# Redesigning a nanobody against a cytidine deaminase

The target is a cytidine deaminase from a Nitrospirota bacterium, possibly a single domain of the protein.

Target sequence: MSELLVLIKAAQEALGFSQPRYSNFSVGVAVQTESGRVYKGSNFENPSLMMSLCAEKVAILKALSEVKEDIKKILILSQEDEYCYPCGSCRQFIYEFCPQAEIYLYSSKGIKKYTIEELLPHAFKR

The binder is a 118-residue nanobody, with starting sequence: QVQLQESGGGLVQPGGSLRLSCAASGSISRILLSGWYRQVPGKERELVATIFGDGEAEFADSARGRFTISRGNAKNTVYLQMNNLKPEDTAVYYCWSLYLRRSGGETWGQGTQVTVSS

A model of the two together, with the target as the first chain:
Amino acid sequence: MSELLVLIKAAQEALGFSQPRYSNFSVGVAVQTESGRVYKGSNFENPSLMMSLCAEKVAILKALSEVKEDIKKILILSQEDEYCYPCGSCRQFIYEFCPQAEIYLYSSKGIKKYTIEELLPHAFKR
Amino acid sequence: QVQLQESGGGLVQPGGSLRLSCAASGSISRILLSGWYRQVPGKERELVATIFGDGEAEFADSARGRFTISRGNAKNTVYLQMNNLKPEDTAVYYCWSLYLRRSGGETWGQGTQVTVSS
């Protein structure tokens, strides 16, 4: 029926596992592979902010550690009910590992859809 | 806690129309999306229509072209307009919503019977 419905439900479930110990900003992410498999991720914070894990990275790494499929869709939901754009680090991560993915930001006000090229023009390349 | 209450079900002749309403009450705020499911005895509940936060709608193949889904002005009510009803549309119709919460985000109504019979 609706792949977006499935992803929104999964991302909402992921919020419950978030550990935003320092920011109190919970993020839930669902990613979907080519075959329709869904992987969930939430953010986990560390006192050294550089060691914190974004929900996007958690969801993507879970998928890529289990299957050899492209990730086609990434849906991001925040507890604050605002469109939660990936941070620069996560944008570069998506560019590297999921360059073809559609990136969905969802809130009670609706959906926004982006490509990684739209979010990270002139990405770092070697 | 949120409660959903359906209304508008009933008996109608083939070709007729019904409008189902779903009113939400309680601590209502962060509705991510809402929808309607239906269930024929002995079968699984099936999704009929979804309305997203921005008002965009999606429909099951069996409903497309005959049903519409909308929200009331205050967003605490969801409507399912069912036109050109057929006997196979006979079912219990359930309102459903997903809320933005850390746990227990799904809420279901109690159901309202729709019967299409001559």

Numbering is sequential along each chain, not by an antibody scheme. The site on the target comprises a helix bearing L5, I8, K9 and Q12, strand residues L77 and Y106, and nearby loops. All structures and binding outcomes here are computed, not measured, and may be mistaken. Each candidate is made from the template, meaning the best design so far.

## 1. L32I and F52W

In CDR1, L32 lies against target I8, Q12, L77 and Y106, and its backbone hydrogen-bonds to Y106. In CDR2, F52 touches target I8 and Y106. The candidate scores far below the template. No reliable binding geometry emerges; the branched isoleucine or larger indole may disturb their shared patch.

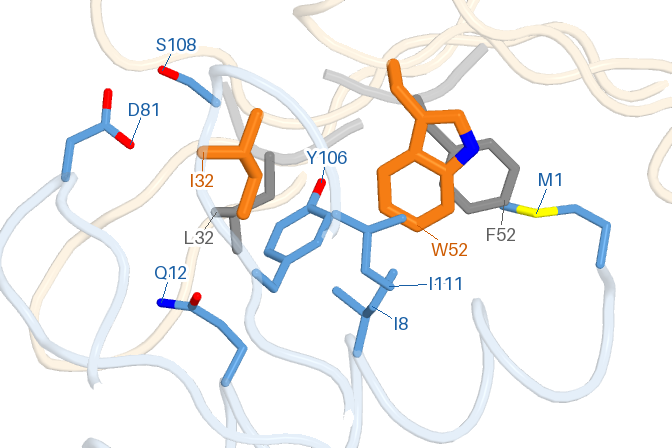
L32I and F52W near target I8, Q12 and Y106, with old side chains gray, new ones orange and target residues blue. Throughout, dashed lines are the polar contacts of just the one model drawn; some don't hold up in repeat predictions, and the text doesn't count them.

## 2. L33Y and L100M

Binder L33 rests on target L5 and I8, while L100 in CDR3 meets target L77, Q79 and D81. Predicted affinity decreases sharply. The binder cannot be placed with confidence. Tyrosine may be too bulky beside the helix, though either replacement could be responsible.

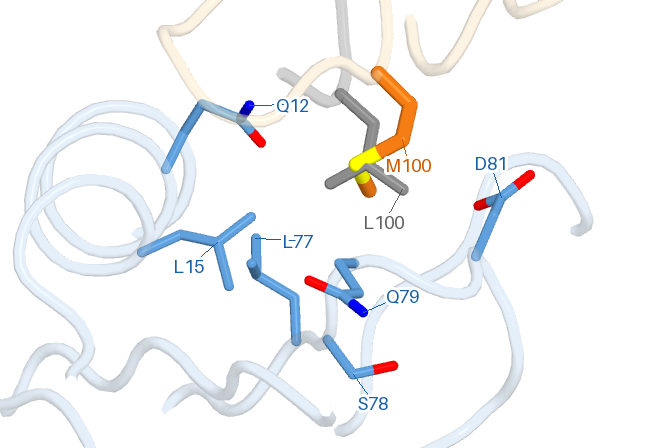
L100M beside target L77, Q79 and D81.

## 3. L33T

The leucine touching target L5 and I8 now changes alone. Predicted binding is improved, and this becomes the template. T33 only grazes target L5 and Y106, but binder T50 and F52 now reach L5, and binder E58 reaches target S2. A smaller side chain probably lets CDR2 settle closer to the helix.

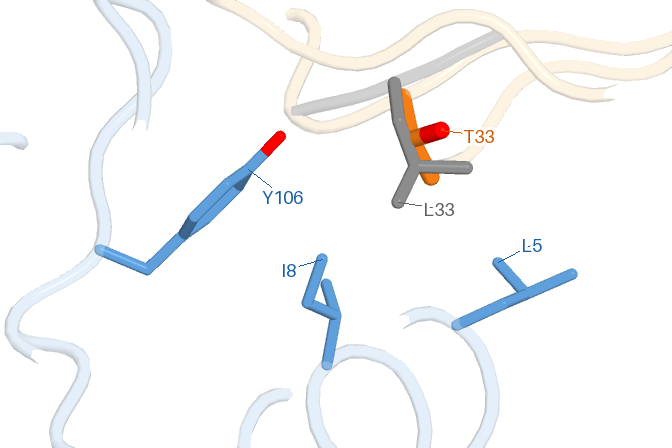
L33T with target L5, I8 and Y106.

## 4. R101W and R102V

In CDR3, the R101 backbone hydrogen-bonds to target Q12. Binder R102 bonds to target S26 and the backbone of L15 and S18, and touches Q79. This candidate is expected to be a much weaker binder. Neither new residue holds a stable contact, suggesting that hydrophobic side chains cannot sustain this polar attachment.

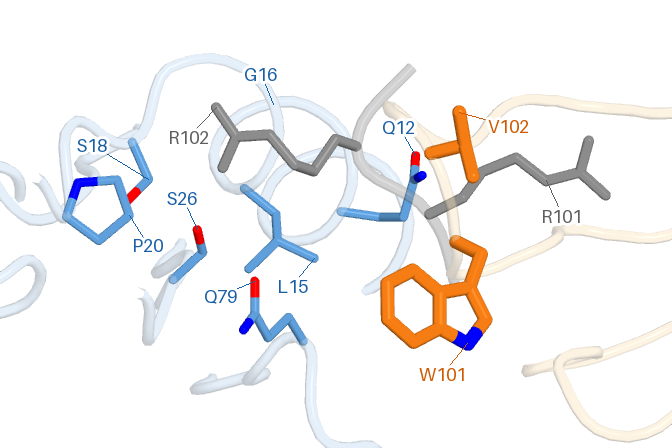
R101W and R102V near target Q12, L15, S18 and S26.

## 5. E58T and L98Q

E58 in CDR2 hydrogen-bonds to target S2, and L98 in CDR3 sits against target I8, K9 and Q12. Predicted binding is greatly reduced. Without a dependable pose the cause is uncertain: threonine may fall short of S2, or glutamine may be too polar for the helix face.

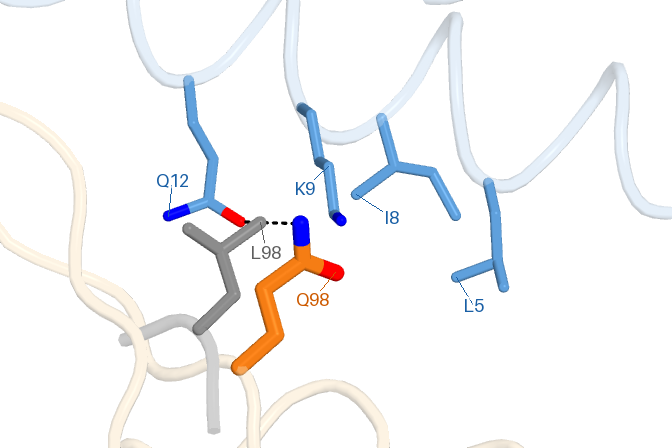
L98Q with target I8, K9 and Q12.

## 6. F52G

The binder's F52 ring covers target L4, L5 and I8. With glycine there, the candidate scores far below the template. G52 merely brushes target Y106, and binder L32, T50 and G53 lose contacts with target I8, L5 and Y106, respectively. The ring appears both to bury hydrophobic surface and to position its neighbours.

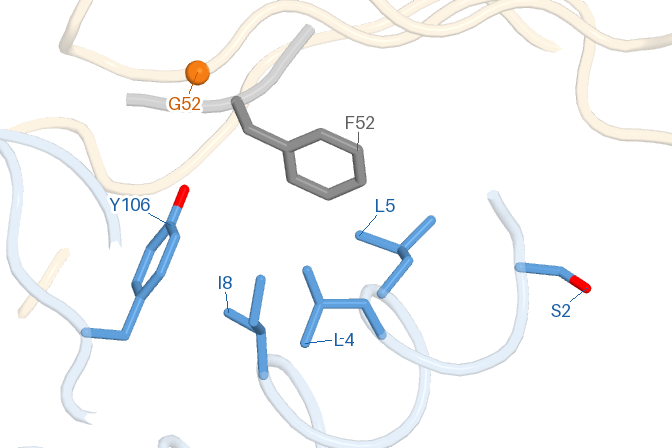
F52G beside target L4, L5, I8 and Y106.

## 7. R102Q

Binder R102, hydrogen-bonded to target L15, S18 and S26, is replaced on its own. Predicted affinity decreases. Q102 still touches target Q79 and makes a backbone-to-backbone bond with G16, but the arginine's bonds are gone. Glutamine likely lacks the reach and the array of donors that arginine offers.

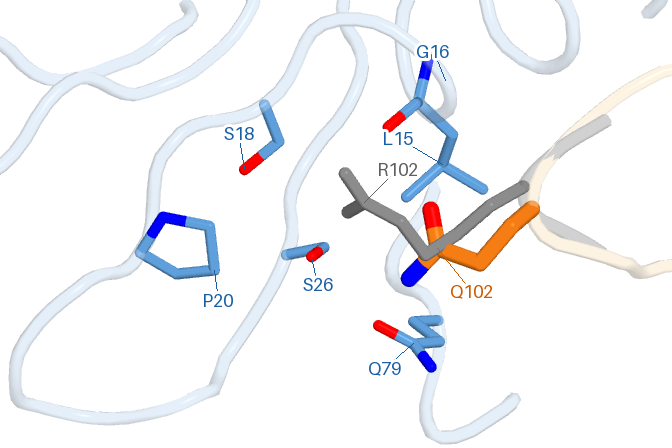
R102Q among target L15, G16, S18, S26 and Q79.

## 8. T33S and G105L

Binder T33 lightly contacts target L5 and Y106, and G105 in CDR3 skims target Q12. The result is expected to be a much weaker binder. S33 grazes L5, while L105 leans on target Q12 and E13 and binder L98 loses Q12. The added leucine may displace useful packing, although its effect is not isolated.

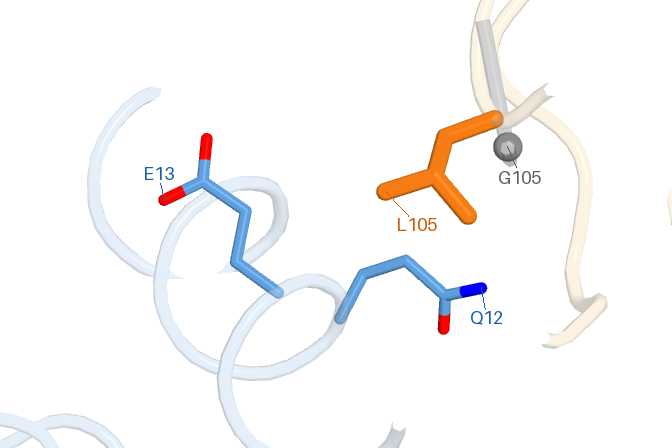
G105L next to target Q12 and E13.

## 9. G53A and G105N

The backbone of G53 in CDR2 bonds to target Y106; binder G105 sits at the edge of target Q12. Predicted binding is strongly reduced. A53 keeps the bond and presses on target Y106 and S108, and N105 meets Q12. However, binder L32 gives up target I8, Q12 and L77 for S107, which may cost more than the additions return.

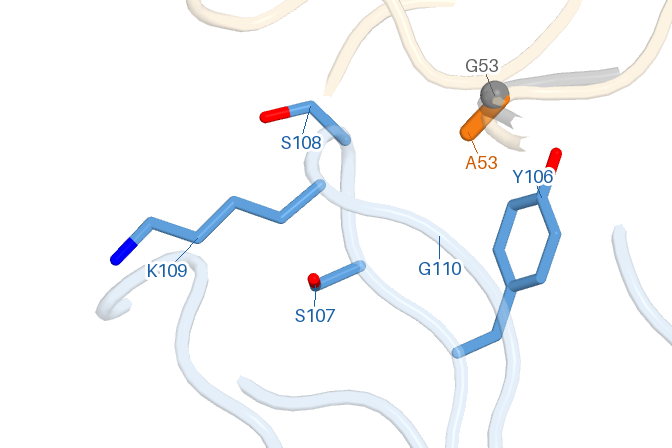
G53A with target Y106, S107, S108 and G110.

## 10. F52D, L100R and R102Y

Binder F52 covers target L4, L5 and I8; binder L100 meets target L77, Q79 and D81; and binder R102 bonds to target L15, S18 and S26. The candidate scores far below the template. No trustworthy complex results. Charge on a hydrophobic patch and loss of the arginine are plausible causes, consistent with candidates 6 and 7.

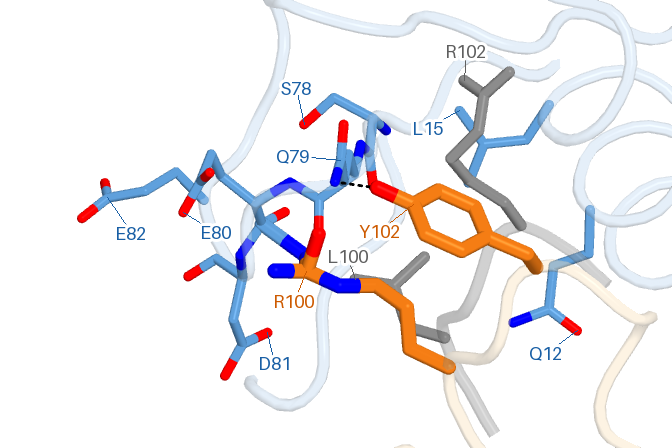
L100R and R102Y near target L15, Q79, E80 and D81.

## 11. T33V and G53S

Binder T33 makes faint contact with target L5 and Y106, and binder G53 bonds to Y106 through its backbone. Predicted affinity increases, and both replacements enter the template. V33 packs against L5. S53 retains the backbone bond, touches target Y106 and S108, and adds hydrogen bonds to Y106 and the backbone of S107 and G110. Valine offers a nonpolar surface at threonine's size, while serine supplies a hydroxyl that alanine lacks; either or both may account for the gain.

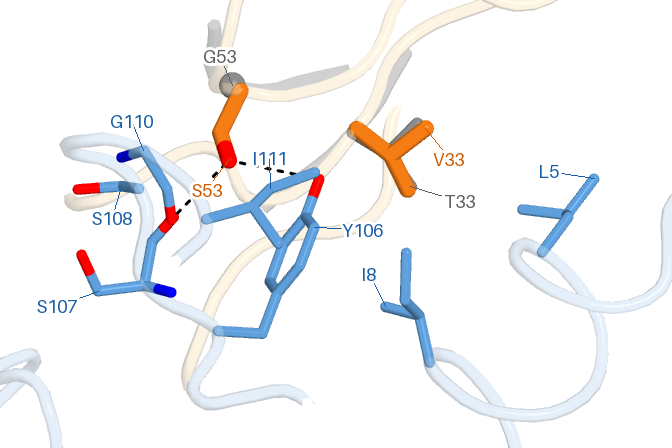
T33V and G53S with target L5, Y106, S107 and G110.

## 12. F52Y, Y99T and L100N

Binder F52 lies on target L4, L5 and I8. In CDR3, Y99 grazes target Q12 and L100 rests on target Q79 and D81. The candidate scores above the template and succeeds it, carrying all three replacements forward.

Y52 preserves the helix packing, touches target Y106 and hydrogen-bonds to target S2. N100 bonds to target D81 and the backbone of Q79 and E80, while T99 stays peripheral. These polar contacts seem to outweigh binder L32 losing target I8 and L77, though no single replacement can be credited.

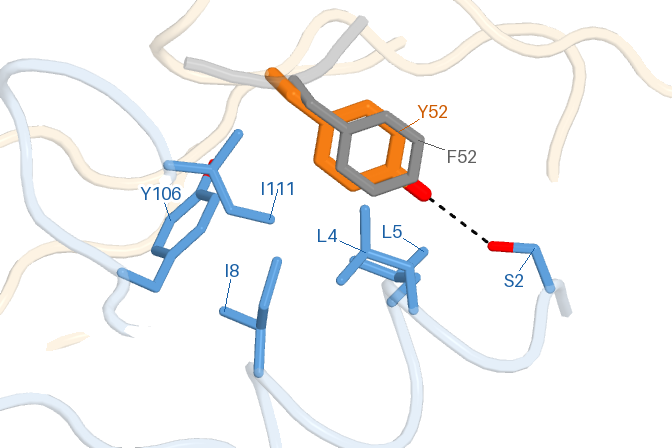
F52Y beside target S2, L4, L5, I8 and Y106.

## 13. D54Y, T99H and N100T

D54 in CDR2 touches target I111, binder T99 brushes target Q12, and binder N100 bonds to the target's Q79–D81 loop. Predicted binding is reduced. Y54 spreads over target L4, Y106, G110 and I111, and the H99 backbone bonds to Q12, but T100 only rests against D81. The extra packing probably fails to repay the lost loop bonds.

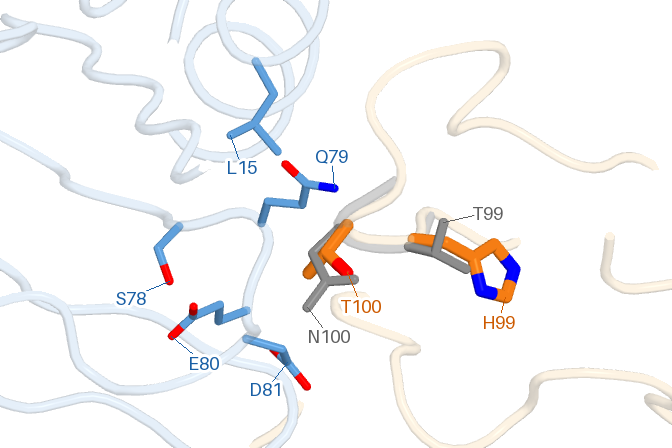
T99H and N100T with target Q79, E80 and D81.

## 14. S29H, E58D and E106F

The backbone of S29 in CDR1 bonds to target S108, binder E58 bonds to target S2, and binder E106 lightly touches target K9. Predicted affinity decreases steeply. The binder's placement is uncertain, so contacts cannot explain the result.

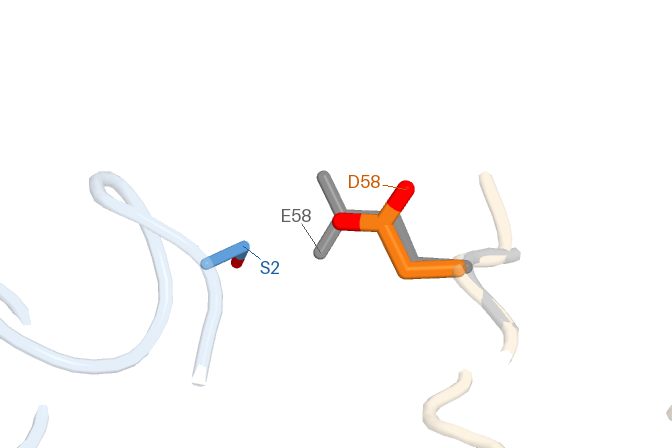
E58D near target S2, with the variant laid onto the template's pose.

## 15. D54N, N100H and R102H

Binder D54 contacts target I111, binder N100 bonds to target Q79, E80 and D81, and binder R102 bonds to target L15, S18 and S26. This candidate scores below the template. N54 keeps I111, H100 lies against Q79 and D81, and H102 touches target G16. Neither histidine reproduces its predecessor's hydrogen bonds, a likely reason for the decline.

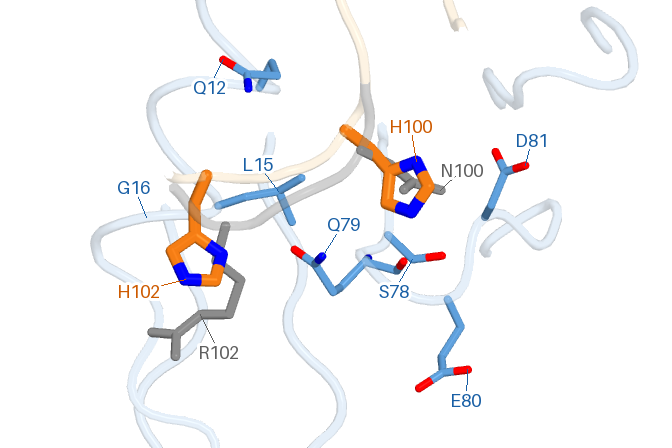
N100H and R102H near target L15, G16, Q79 and D81.

## The best design and what the target favors

Candidate 12 is best overall and scores far above the starting design. It carries L33V (by way of threonine), F52Y, G53S, Y99T and L100N.

Final sequence: QVQLQESGGGLVQPGGSLRLSCAASGSISRILVSGWYRQVPGKERELVATIYSDGEAEFADSARGRFTISRGNAKNTVYLQMNNLKPEDTAVYYCWSLTNRRSGGETWGQGTQVTVSS

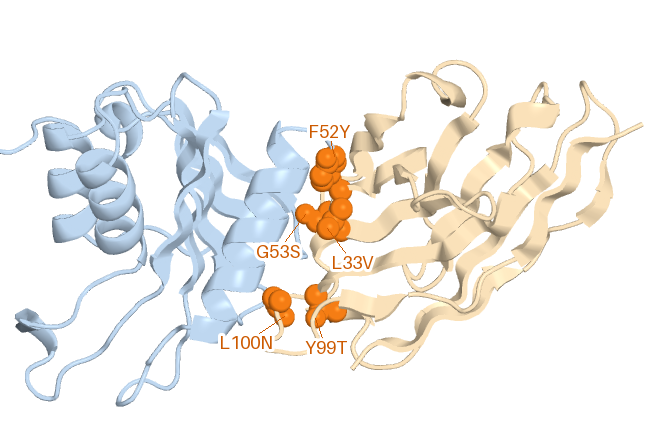
The final complex, with the target pale blue, the binder pale orange and side chains that differ from the start as orange spheres.

The predictions favor hydrophobic cover for the target helix: an aromatic ring at binder position 52 over target L4, L5 and I8, with a compact residue such as valine at binder position 33. Binder L32, W96 and L98 add further packing, although none is tested alone.

Around that patch, they favor side chains that hydrogen-bond to the target's backbone and nearby polar groups. These are serine at 53 for target Y106, S107 and G110, asparagine at 100 for target Q79–D81, and arginine at 102 for target L15, S18 and S26.

The clearest things to avoid are removing the ring at 52 and giving up the arginine at 102. Larger residues at binder position 105 are also suspect, though tried only in combination. Added contact is no guarantee of higher predicted affinity, particularly when existing packing or hydrogen bonds are lost in exchange.